Side-chain swaps in a minibinder against 3-dehydroquinate dehydratase

The target was 3-dehydroquinate dehydratase from Chloroflexota: MMRVLLINGPNLNKLGTRKPEVYGTTTLEQVILKVRNHASARGATLVDFQSNHEGAIIDWLQEMAGGADGIVINPGGLAHYSVALRDALEDTNLPVVEIHISDPATREDFRHRFVTATAAAATVTGKGWRGYLEAVDRLAEIVERSRKQ

The starting binder was: GKEEIVQKYLKKLKEIKKKGIALYEKFKAAGDKESLAYAKFLILVAKHLIRVAEDPDYGIDPDDYTEEQLDELLANNVQMAENILALLERRAQ

All structures and binding effects described here were predicted by computation, not measured.

The first variant combined F41E and H48I on the binder's second helix. F41 had rested against the target's R3, T45, V47 and G67, while H48 lay against target F49 and W60 and hydrogen-bonded to W60. The pair likely disfavored complex formation, and heavily. No reliable bound arrangement emerged. Burying a carboxylate and losing a hydrogen bond could each have been costly.

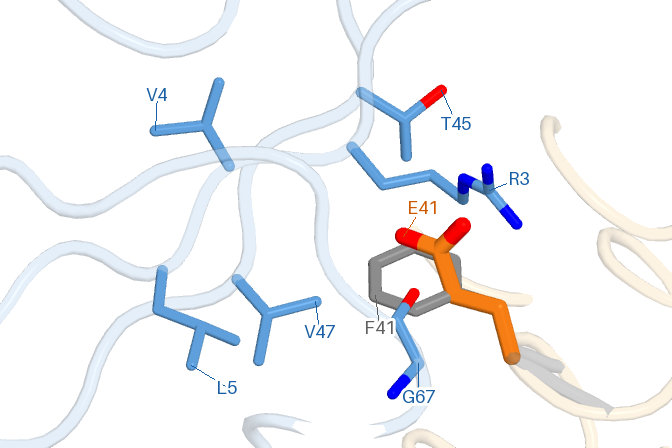
F41E laid onto the earlier design's pose, with the old side chain gray, the new one orange and target residues including R3, T45, V47 and G67 blue. Throughout, dashed lines are the polar contacts of just the one model drawn; the text follows the consensus of the predictions, so the two can differ.

Next came G20A, away from the interface in the first helix, and N77S, at a third-helix residue that grazed target R36. Predicted binding was essentially unchanged. Neither new residue held a contact, suggesting that the glancing touch had contributed little.

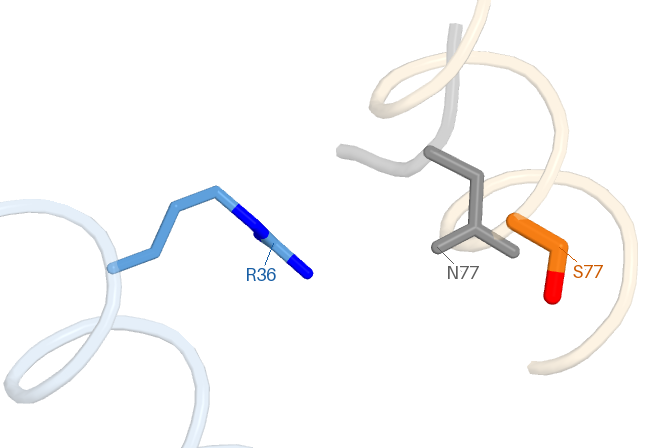
N77S with target R36.

A37W altered a second-helix alanine that made a backbone hydrogen bond with target R3. The variant was predicted to bind far less tightly than the running best. Its placement was uncertain, and an indole may simply not have fitted where the chains came so close.

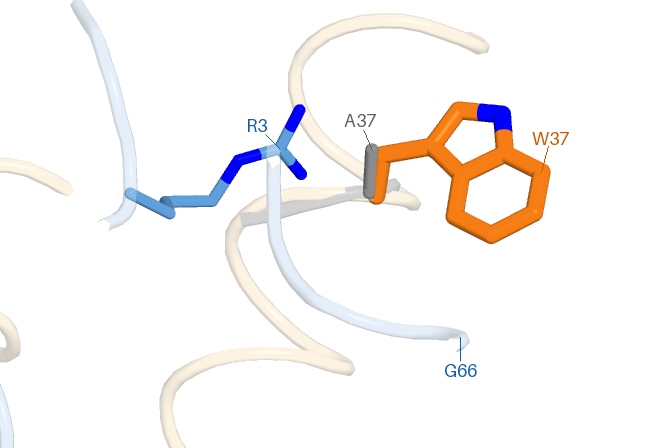
A37W laid onto the earlier design's pose, with target R3 and G66.

F41Q changed only the ring lying across the target's R3, T45 and V47 strand residues. The modelled association was much weaker than in the running best. No dependable pose remained, probably because a flexible polar amide could not replace a broad nonpolar face.

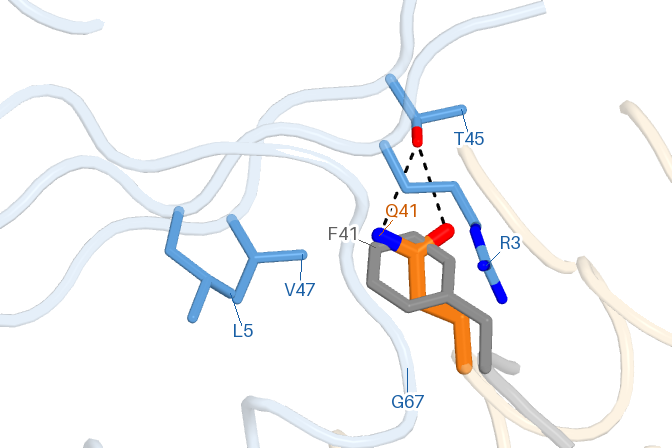
F41Q with target R3, L5, T45, V47 and G67.

F41Q was then combined with Y65N, at a loop residue brushing target E29, and L87Y, at a third-helix residue against target M1. Expected affinity fell sharply. The complex was again unresolved, and since F41Q had done that alone, little could be learned about its companions.

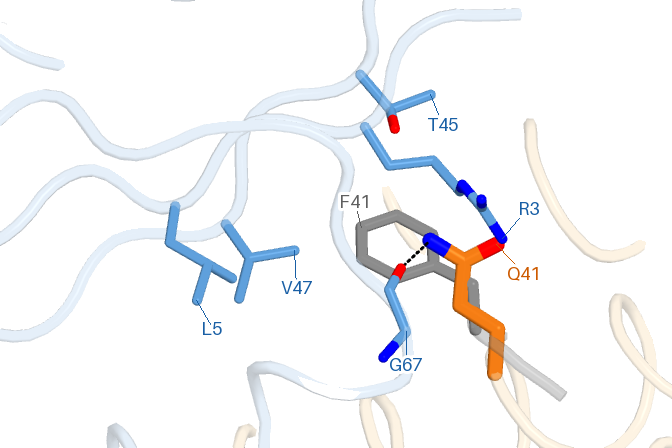
F41Q with target residues including R3, T45 and V47.

Another variant carried K40Y, H48E and N77E. K40 and N77 had only skimmed target G66 and R36, respectively, whereas H48 sat against F49 and W60. The combination likely disfavored complex formation to a large degree. It gave no trustworthy pose. A carboxylate beside those aromatic rings was a plausible liability, but its effect was not isolated.

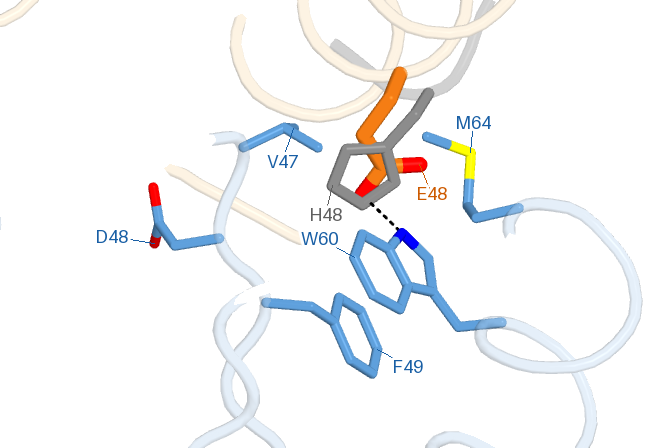
H48E with target V47, D48, F49, W60 and M64.

V45Q replaced a second-helix valine that met target V47. Predicted binding was plainly reduced. The binder could not be placed with confidence, and I suspect the longer, polar side chain spoiled a snug hydrophobic contact.

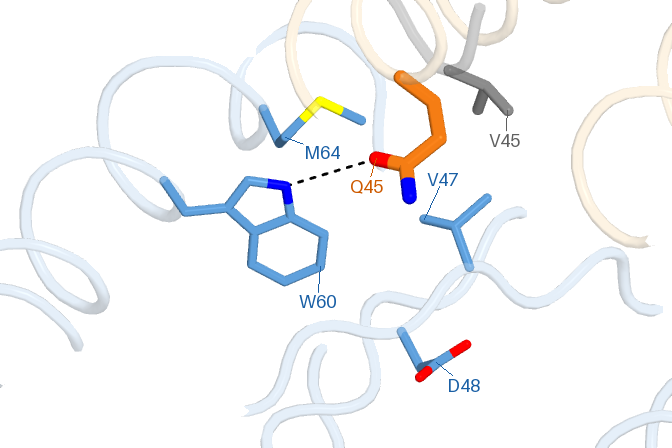
V45Q with target V47, D48, W60 and M64.

E34M changed a second-helix glutamate that lightly touched target M1. The variant was predicted to bind more tightly than the running best, and took its place. M34 made no persistent contact, and binder M80 lost its packing against target R36, so the contacts did not explain the gain.

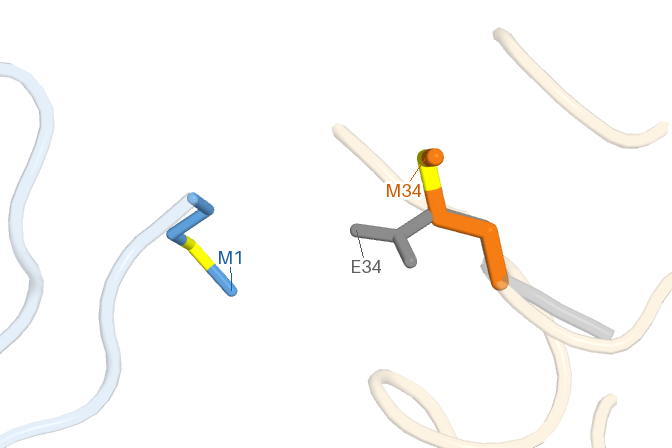
E34M with target M1.

On that background, F41H put a different ring over the patch around target T45 and V47. The computed association was far weaker than in the running best. No clear pose emerged. Aromaticity alone was apparently insufficient, imidazole being smaller and more polar than phenyl.

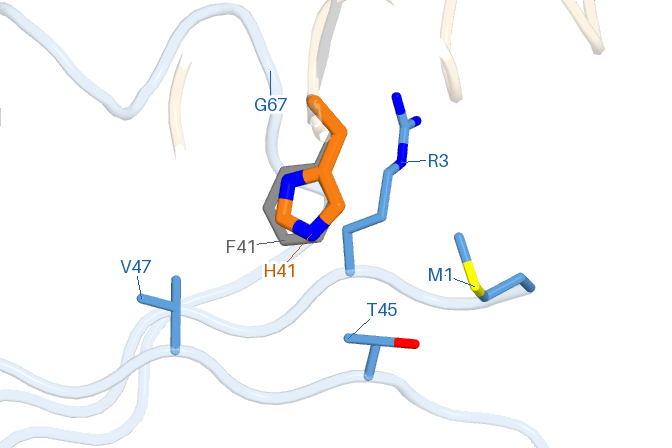
F41H laid onto the earlier design's pose, with target M1, R3, T45, V47 and G67.

K40Y was tried alone, at the second-helix lysine that skimmed target G66. Expected affinity dropped steeply. The model offered no settled complex, and the loss of so marginal a contact did not explain why.

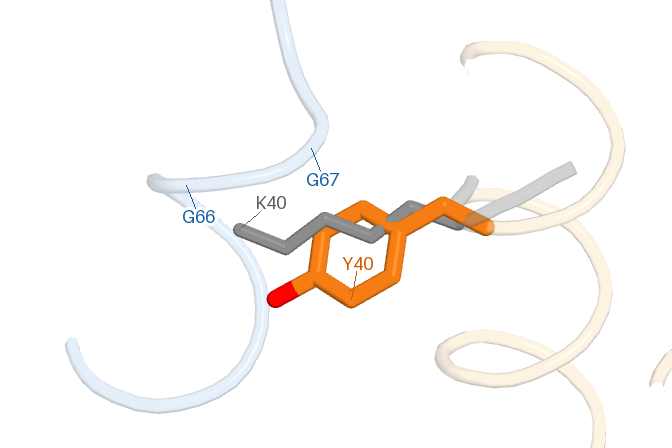
K40Y with target G66 and G67.

N76D and N77I changed neighboring third-helix residues. N76 grazed target R36, and in the running best N77 now hydrogen-bonded to it. Together they likely disfavored complex formation strongly. The pose became indeterminate. Isoleucine could not keep that side-chain hydrogen bond, but serine had been tolerated earlier without it, so the cause remained open.

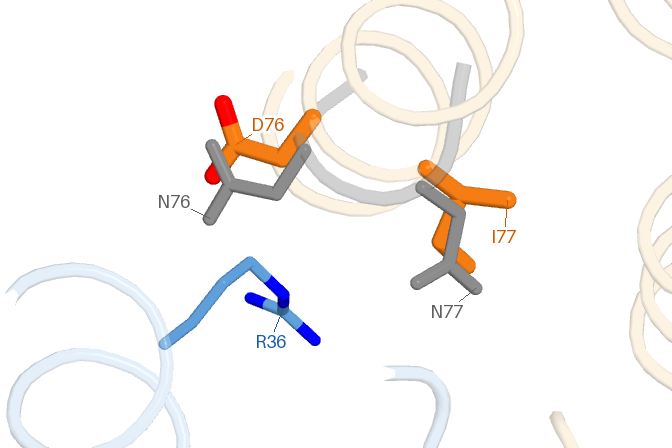
N76D and N77I with target R36.

A37L returned to the alanine beside target R3. Predicted binding was greatly reduced. As with tryptophan, no credible pose was found, which suggested that this position had room only for something small.

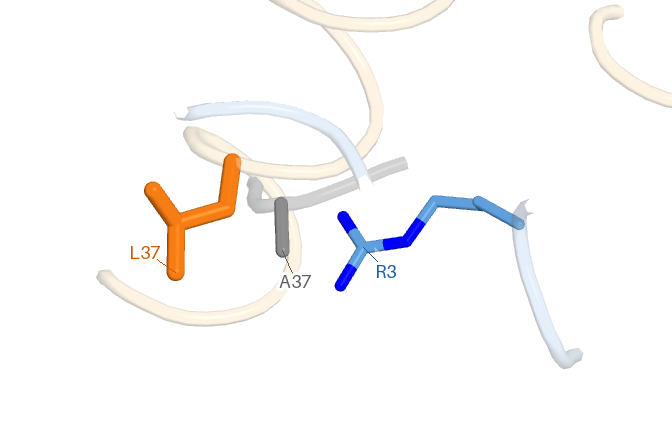
A37L with target R3.

The next variant paired E25K, off the interface in the first helix, with Y38D in the second. Y38 had lain against target M1 and R3 and hydrogen-bonded to the M1 backbone. This variant was predicted to bind far more tightly and became the running best, retaining E34M. D38 still touched M1 and formed a salt bridge with R3, while binder K40 gained a hydrogen bond to the backbone of target G66. Charge pairing was the likeliest explanation, although a contribution from K25, which made no lasting contact, could not be excluded.

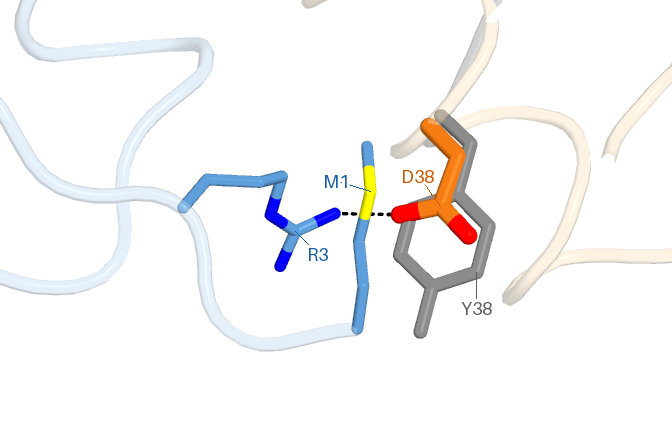
Y38D with target M1 and R3.

F41M replaced the phenylalanine, now touching target M1, R3, T45 and V47. The modelled association was much weaker than in the running best. The binder had no well-defined position. Hydrophobicity alone seemed inadequate too, pointing to a need for the flat, rigid phenyl ring.

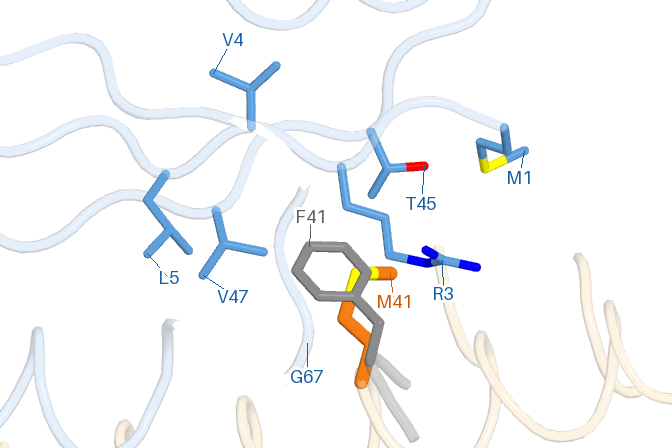
F41M with target residues including M1, R3, T45 and V47.

Q69E and N77K both lay in the third helix, where Q69 had no regular target partner and N77 hydrogen-bonded to target R36. Expected affinity was about the same, and the pair was not kept. E69 stayed out of contact, while K77 formed a salt bridge with target D48. Binder N76 and M80 picked up packing against target L33 and R36, respectively, but binder Y65 lost a hydrogen bond to target E29. The gains and losses may have cancelled.

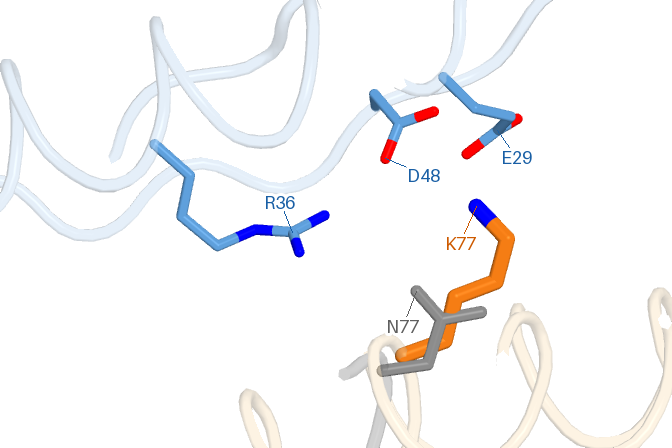
N77K with target E29, R36 and D48.

K40Y was then combined with D63N and I84V. K40 had hydrogen-bonded to the target's G66 backbone, D63 sat in a loop off the interface, and I84 in the third helix touched target M1 and T45. The trio likely favored complex formation and became the running best. Y40 lay against target G66 and G67, V84 kept both of isoleucine's partners, and N63 made no stable contact. Glycines expose backbone that a ring can cover, but K40Y alone had been strongly unfavorable on an earlier background. Its effect presumably depended on other swaps, and none of the three could be credited individually.

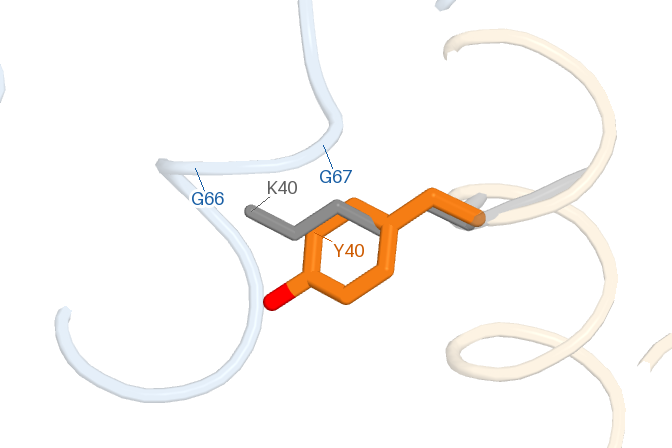
K40Y with target G66 and G67.

That variant was the best overall, carrying E25K, E34M, Y38D, K40Y, D63N and I84V. It had a confidently modelled interface and was predicted to bind far better than the starting design.

Its sequence was: GKEEIVQKYLKKLKEIKKKGIALYKKFKAAGDKMSLADAYFLILVAKHLIRVAEDPDYGIDPNDYTEEQLDELLANNVQMAENVLALLERRAQ

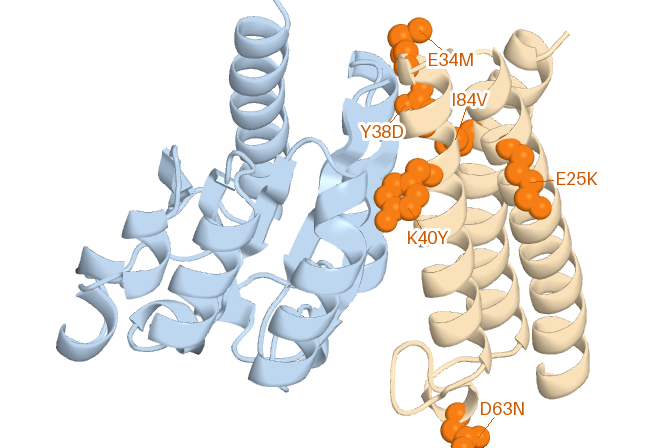
The final complex, with the target pale blue, the binder pale orange and side chains that differ from the start as orange spheres.

For this target, the predictions favored a binder whose second helix laid nonpolar side chains across the strands bearing R3, T45 and V47. Phenylalanine at binder position 41 was central, with glutamine, histidine and methionine each strongly disfavored. The models also preferred a small residue at 37 over leucine or tryptophan, and valine at 45 over glutamine. Histidine at 48, against target F49 and W60, looked worth keeping, although it was only ever replaced alongside other swaps.

Around that core, the favored design had aspartate at 38 paired with target R3, tyrosine at 40 over target G66 and G67, and hydrophobic residues at 44, 80 and 84 covering target M64, V47, T45 and M1. The tyrosine was favored only in that combination. Position 77 tolerated asparagine, serine or lysine, and a new salt bridge there brought no net predicted gain. Above all, the predictions argued against adding polarity to the hydrophobic center or bulk where the two chains came closest.